# Substitutions in a minibinder against a C-type lectin domain-containing protein

The target was a C-type lectin domain-containing protein from Ostariophysi.

Target sequence: MSLLFVLFTASSALGRSFISINITVALTLCPLGWVKFDRRCFSYVSQTLDWASAEAYCLNQGANLASIHSENEYQTVKALIRAYDPKQNPTWLGLNNCQKRRSWFWSDGTKFGYTKWNKGEPNNLNEECCVHMNWRDWNDIPCNLAYPFVCVKSCKLNSVCP

Starting binder sequence: DDEDEAMERAIEKVMEEFKKMSLEEQIKFIEELEKAADELSEIIREKEANGDEDDLDDLEDLYEFVFDVIINAQIYMKREAAKARQ

Structure prediction before any mutation:
Amino acid sequence: MSLLFVLFTASSALGRSFISINITVALTLCPLGWVKFDRRCFSYVSQTLDWASAEAYCLNQGANLASIHSENEYQTVKALIRAYDPKQNPTWLGLNNCQKRRSWFWSDGTKFGYTKWNKGEPNNLNEECCVHMNWRDWNDIPCNLAYPFVCVKSCKLNSVCP
Amino acid sequence: DDEDEAMERAIEKVMEEFKKMSLEEQIKFIEELEKAADELSEIIREKEANGDEDDLDDLEDLYEFVFDVIINAQIYMKREAAKARQ
């Protein structure tokens, strides 16, 4: 029942009444042009680059290609892509198994665990060791293809995001 | 397609009302939506585990809608902050 209340609150409370509340602003932890969810900042880059060049671009921003560790983070990245590309065309993530076929790595060094593979994926077809996300789910694909991408960086409360 | 267009119009309608809010109201609204996302995720997971498909498609659409609003709201707020710096 709290779901229905939240549903109706989100729809109706938008334009009705909000109680004045003194809340400290938390949305200033991400750089200009980056969106926040939880303690992580995400940025969509529409420039199409191969996987390695996209990772290098993110590194120049103090970030990495996006890693995803929960359903909420998956939806955050998906909604971010949708905001700039409603068709949700293929978009690079930081996932790869190029070093060893059955060993998946996030380029930011975070632990691999959460997955959202498209049906039949990963298929590990010839030289398909990089991962993109589309309107459906994740696919392994050749790393030399050029796609837009999402960067991610973590911000700790005591560490200011640059 | 008809449902996708309705969701897009719903996002636009929400954003029109969001833009009228004060900064403090906007922050609270986003926080409330983040709580809604957590609750929706739990409900969806429980229904899937129990094989309960009643309303599941509607809940999943709402779950995605909530994130669309959260993200569009943040993009708007960041653009406004950038304008204020000039």

All structures, and all judgments of whether binding rose, fell or held, were computed rather than measured.

## 1. A36L and D68S

Once A36L and D68S were introduced, the predicted interaction weakened greatly against the reference (the best design so far, here the starting binder). Binder Ala36, in helix 2, had made no steady contact, whereas Asp68, in helix 3, had formed a salt bridge with target Arg82. Serine lacks the charge for that pairing, but the design could not be placed reliably on the target, and neither substitution could be blamed individually.

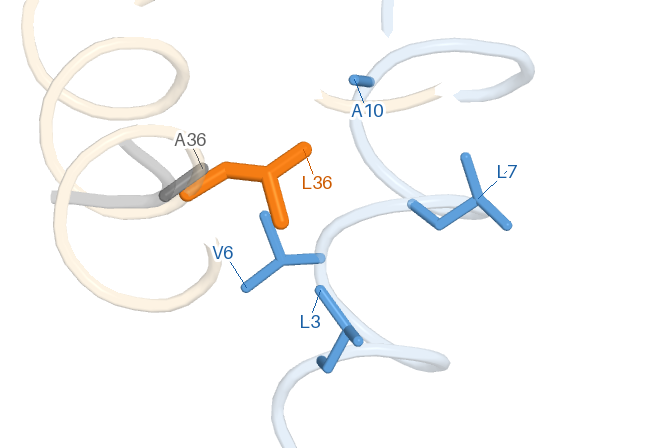
A36L, with the old side chain in gray, the new one in orange, and target Leu3, Val6, Leu7 and Ala10 in blue. Each close-up shows one of several predicted models, with close polar atoms joined by dashes; some don't hold up in repeat predictions, and the text doesn't count them.

## 2. V14L, E24I and F67T

Taken as a whole, the V14L, E24I and F67T design was expected to bind far less tightly than the reference. Binder Val14 and Glu24 had lacked steady partners, while Phe67, in helix 3, had rested against target Phe37, Asn72, Gln75 and Thr76. Threonine was perhaps too small to cover that surface, although no dependable model of the complex emerged to separate the three effects.

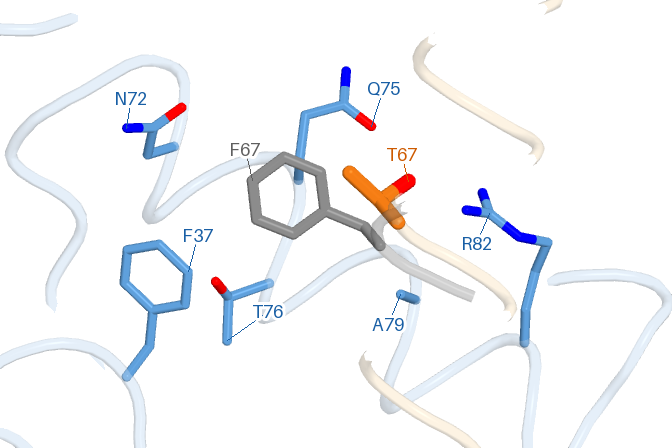
F67T with target Phe37, Asn72, Gln75 and Thr76.

## 3. E64Q and F67Y

E64Q with F67Y, compared with the reference, was predicted to reduce affinity sharply, and left the binding arrangement uncertain. Binder Glu64 had only grazed target Gln75 and Arg82. Tyrosine kept the ring of binder Phe67 but added a hydroxyl, which may have been hard to accommodate, though the charge lost at position 64 could also have mattered.

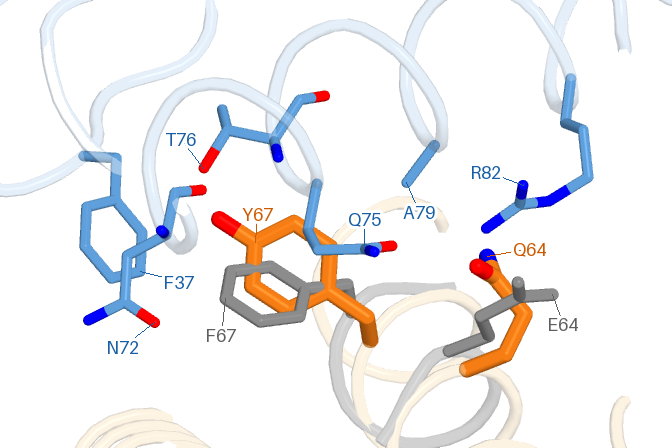
F67Y and E64Q with target Phe37, Asn72, Gln75, Thr76 and Arg82.

## 4. L40S and E64Q

With L40S and E64Q, computed binding came out weaker than for the reference. Binder position 40 had no steady target contact before or after. The binder shifted, and its Gln64 lay against target Arg82 without glutamate's complementary charge. Either that lost attraction or poorer support for helix 2 from serine might have been responsible.

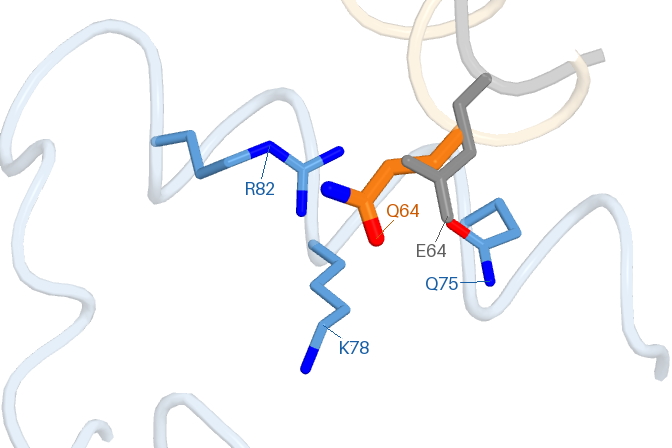
E64Q with target Gln75, Lys78 and Arg82.

## 5. F29Y and A37N

The F29Y and A37N substitutions greatly reduced predicted affinity. In helix 2, binder Phe29 had only brushed target Ala10, and binder Ala37 had just reached target Asn72. Both replacements added bulk and polarity, but the design yielded no trustworthy bound structure, and such light contacts did not explain so large a loss.

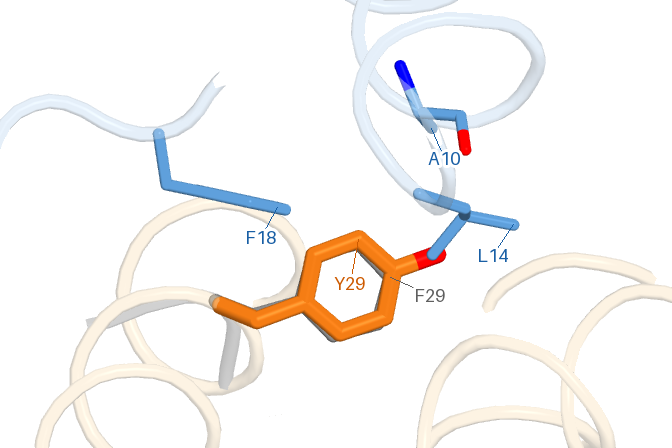
F29Y with target Ala10, Leu14 and Phe18.

## 6. L59W and I71W

In terms of modelled binding, L59W with I71W was a long step backward from the reference. Binder Leu59 had no steady partner, but Ile71 had nestled against a hydrophobic patch of target Val35, Ala79 and Leu80. Tryptophan was plausibly too bulky there, although the complex could not be modelled with confidence and L59W may have contributed.

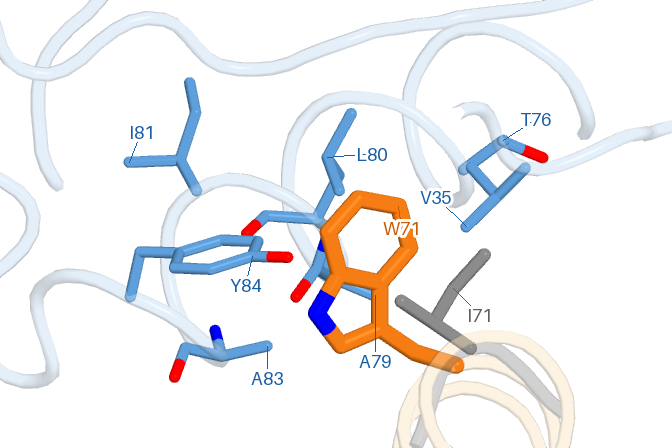
I71W with target Val35, Ala79, Leu80 and their neighbours.

## 7. E24Q

Once E24Q was introduced, the predicted interaction persisted at about the same strength, and the reference was retained. Binder Glu24, in helix 2, had made no lasting contact, whereas Gln24 met target Ile19 as the binder shifted. A neutral amide may sit more easily beside a hydrocarbon than a carboxylate does, but no advantage followed.

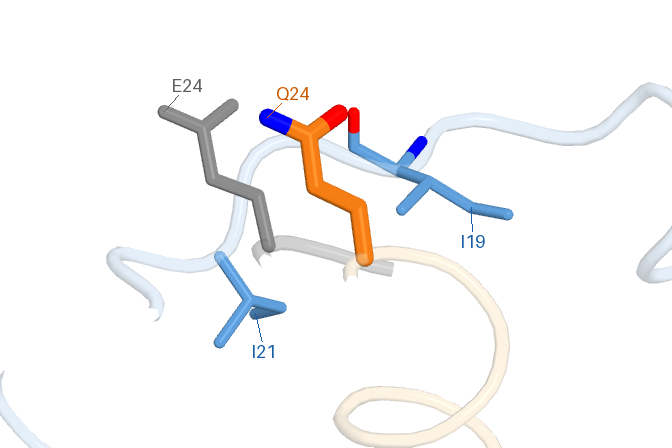
E24Q with target Ile19 and Ile21.

## 8. E25S

Taken alone, the E25S design was expected to bind about as tightly as the reference, and it was not carried forward. Although the binder moved, neither glutamate nor serine at this helix 2 position engaged the target steadily, which suggested that the charge was dispensable.

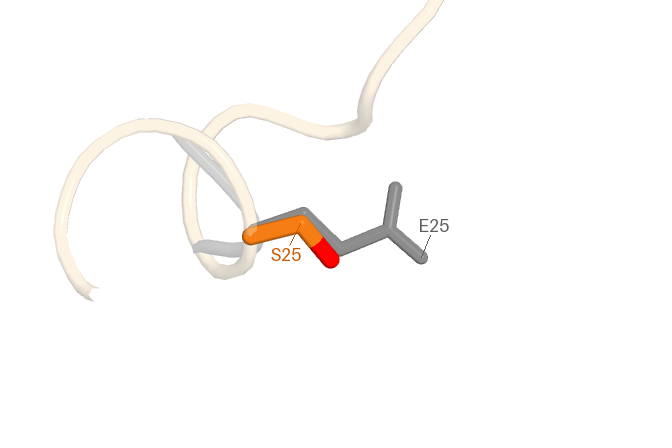
E25S, with no target residue close enough to be drawn.

## 9. Y63R and K78N

Y63R with K78N, compared with the reference, was predicted to enhance affinity greatly, and this design became the reference. In helix 3, binder Tyr63 had lain against target Glu71 and Gln75 and hydrogen-bonded to Asn72; Arg63 kept contact with Glu71 and added a salt bridge to it. Binder Lys78 had hydrogen-bonded to the backbone of target Leu27, whereas the shorter Asn78 fitted against target Gly33 and bonded to the backbone of Trp34.

As the binder repositioned, its Ser41 gained a hydrogen bond to target Asn72, its Phe65 reached target Ala10, and its Phe67 left target Phe37. Charge pairing and a close fit of the amide to the target loop probably helped, but their shares could not be separated.

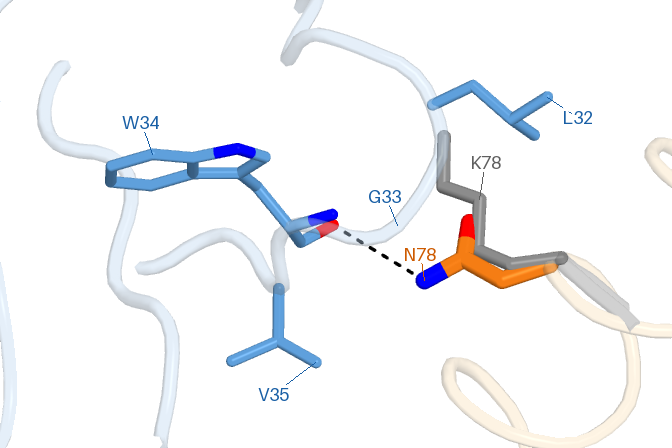
K78N with target Leu32, Gly33, Trp34 and Val35.

## 10. E31Q and D68L

With E31Q and D68L, computed binding came out about equal to the reference, which stayed in place. Binder Glu31 had contacted target Val25, while Gln31 only skimmed target Ile21. Binder Leu68 traded the salt bridge with target Arg82 for packing against Ala79 and Arg82.

In the shifted complex, binder Asp4 paired with target Arg82, binder Glu64 paired with target Lys78, and binder Ile27 met target Ile23. Contacts with target Leu7 and Ala10 disappeared, so gains and losses may have cancelled.

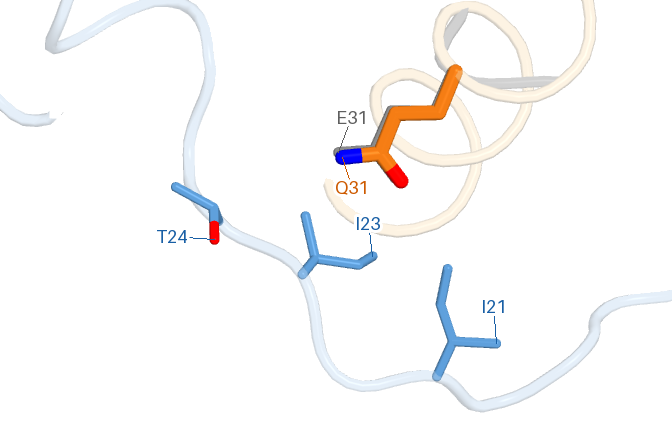
E31Q with target Ile21, Ile23 and Thr24.

## 11. A36K

The A36K substitution enhanced predicted affinity and joined Y63R and K78N in the new reference. Binder Ala36 had by then come to rest against target Leu3, but Lys36 found no steady partner. The binder shifted, losing the salt bridge from its Glu34 to the target's own Lys36, along with packing against target Leu7 and Ala10. These contacts did not explain the improvement.

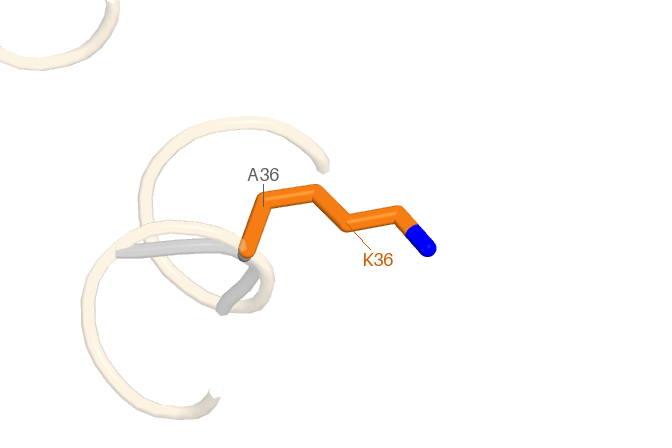
A36K, with no target residue near enough to be shown.

## 12. A82Y

In terms of predicted binding, A82Y was neither a gain nor a loss relative to the reference, and it was not kept. Late in helix 3, binder Ala82 had scarcely reached target Leu32, whereas Tyr82 leaned on it. An aromatic ring suits a leucine neighbour, but this extra contact apparently added little.

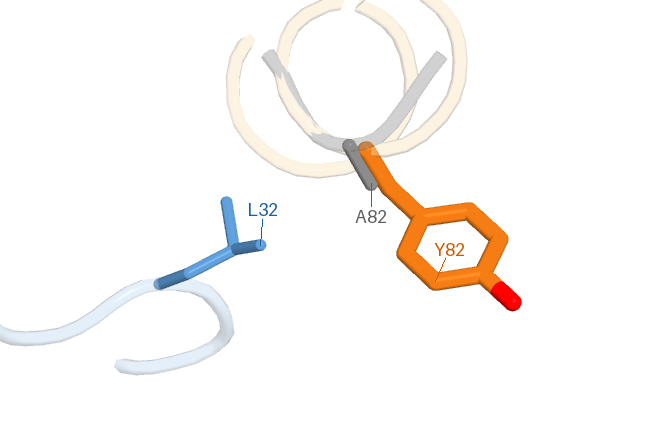
A82Y with target Leu32.

## 13. L23V

Once L23V was introduced, the modelled strength of the interaction remained essentially unaltered, and the reference stood. Neither side chain at this helix 2 position contacted the target consistently. A shift of the binder restored the salt bridge between its Glu34 and target Lys36, without evident benefit.

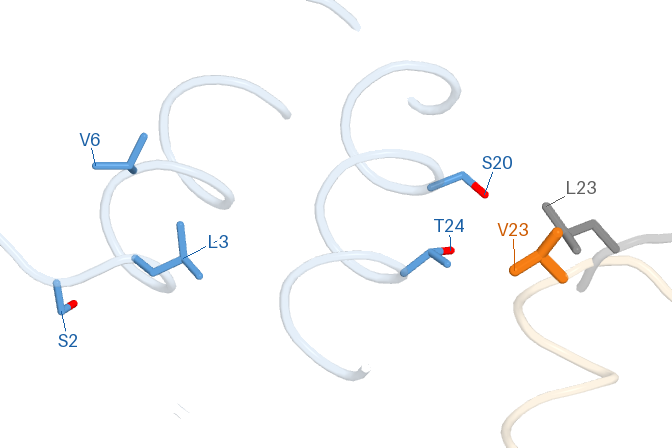
L23V with target Ser2, Leu3, Val6, Ser20 and Thr24.

## 14. F67L and I75F

Taken together, F67L and I75F gave a design expected to bind much less tightly than the reference. Binder Phe67 had covered target Asn72, Gln75 and Thr76, of which Leu67 retained only Gln75. Binder Phe75 added target Val35 and Leu80 to the Tyr84 contact made by isoleucine.

The binder also moved, losing Arg63 packing against target Glu71, Asn78 packing against target Gly33, and a salt bridge from its Glu64 to target Arg82. Either substitution could have disturbed the seating of helix 3.

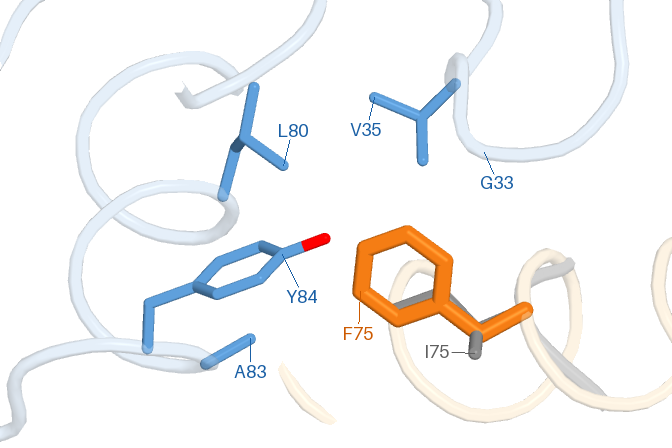
I75F with target Gly33, Val35, Leu80, Ala83 and Tyr84.

## 15. F67S

F67S, compared with the reference, was predicted to reduce affinity. Binder Ser67 kept contact with target Gln75 but lost Asn72 and Thr76. In the shifted complex, binder Arg63 exchanged its packing and salt bridge with target Glu71 for a hydrogen bond to Asn72, and binder Glu64 no longer lay against target Arg82. This isolated substitution suggested that the phenyl ring both covered the target helix and positioned neighbouring contacts, consistent with the losses in designs carrying threonine, tyrosine or leucine there.

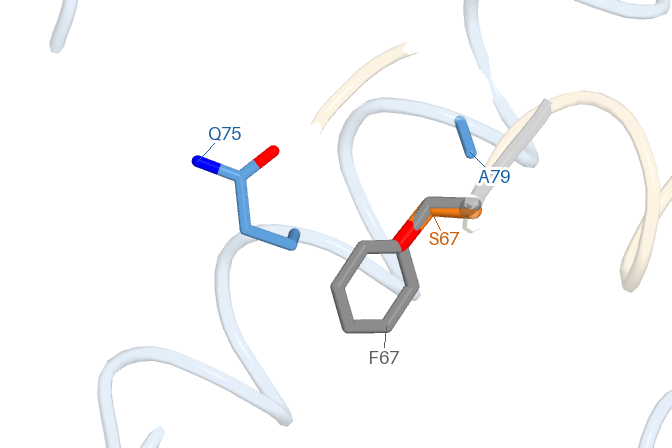
F67S with target Gln75 and Ala79.

## 16. I27A, D38H and D68N

With I27A, D38H and D68N, computed binding came out stronger than for the reference, and all three were kept. Binder Ile27 had touched target Leu27, and after a shift Ala27 touched Ile23 as well. Binder His38 preserved aspartate's hydrogen bond to target Asn72, added one to target Asp38, and settled against target Phe37. Replacing an acid near another acid with a hydrogen-bonding ring was plausibly favourable.

Binder Asn68 lay against target Ala79. Target Arg82 lost its salt bridges to binder positions 68 and 64 but gained new ones from Asp4 and Glu8 in helix 1. No single substitution could be credited.

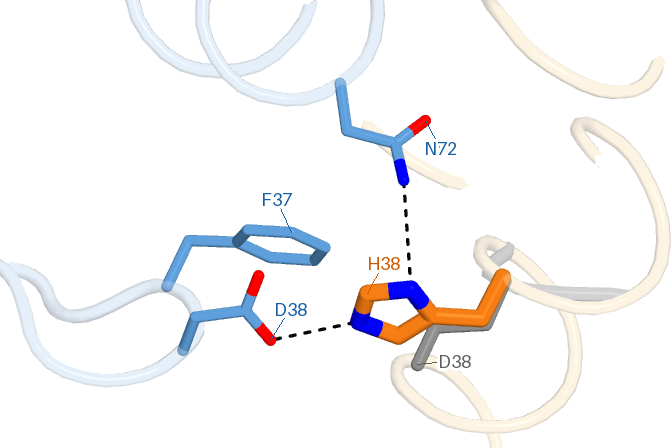
Binder D38H with target Phe37, Asp38 and Asn72.

## The resulting binder

Design 16 was the best overall. It carried I27A, A36K, D38H, Y63R, D68N and K78N, had a confidently modelled interface, and was predicted to bind far more tightly than the starting binder.

Final sequence: DDEDEAMERAIEKVMEEFKKMSLEEQAKFIEELEKKAHELSEIIREKEANGDEDDLDDLEDLREFVFNVIINAQIYMNREAAKARQ

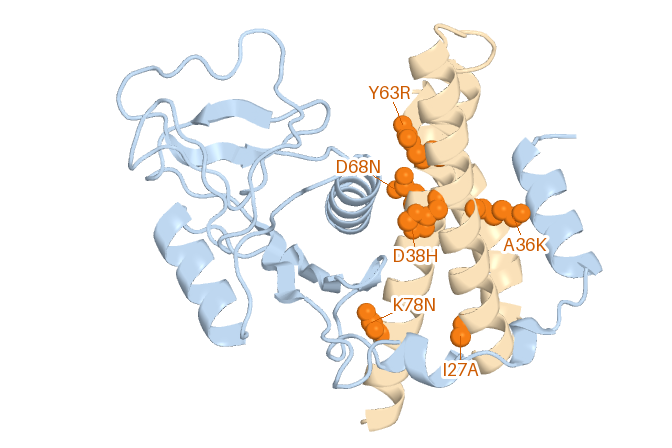
The whole final complex, with the target in pale blue, the binder in pale orange, and side chains that differ from the start as orange spheres.

The predictions favoured a hydrophobic centre on binder helix 3: Phe67 against target Phe37, Asn72, Gln75 and Thr76; Ile71 against target Val35, Ala79 and Leu80; and Ile75 against target Tyr84. Polar binder residues flanked it, with a positive Arg63 pairing with target Glu71 and the amides of Gln74 and Asn78 bonding to the target backbone at Lys36 and Trp34.

On binder helix 2, the favoured combination included a small residue at 27, hydrogen-bonding His38 and Ser41 facing target Asn72, and lysine at 36, whose benefit remained unexplained. Target Arg82 kept acidic partners, though helix 1 could supply them in place of binder position 68.

The predictions argued most consistently against replacing binder Phe67. On the weaker evidence of paired substitutions, they also discouraged bulky aromatics at binder positions 71 and 75, glutamine at 64, and larger polar residues at 29 and 37. Added contacts at binder positions 24 and 82 brought no predicted gain.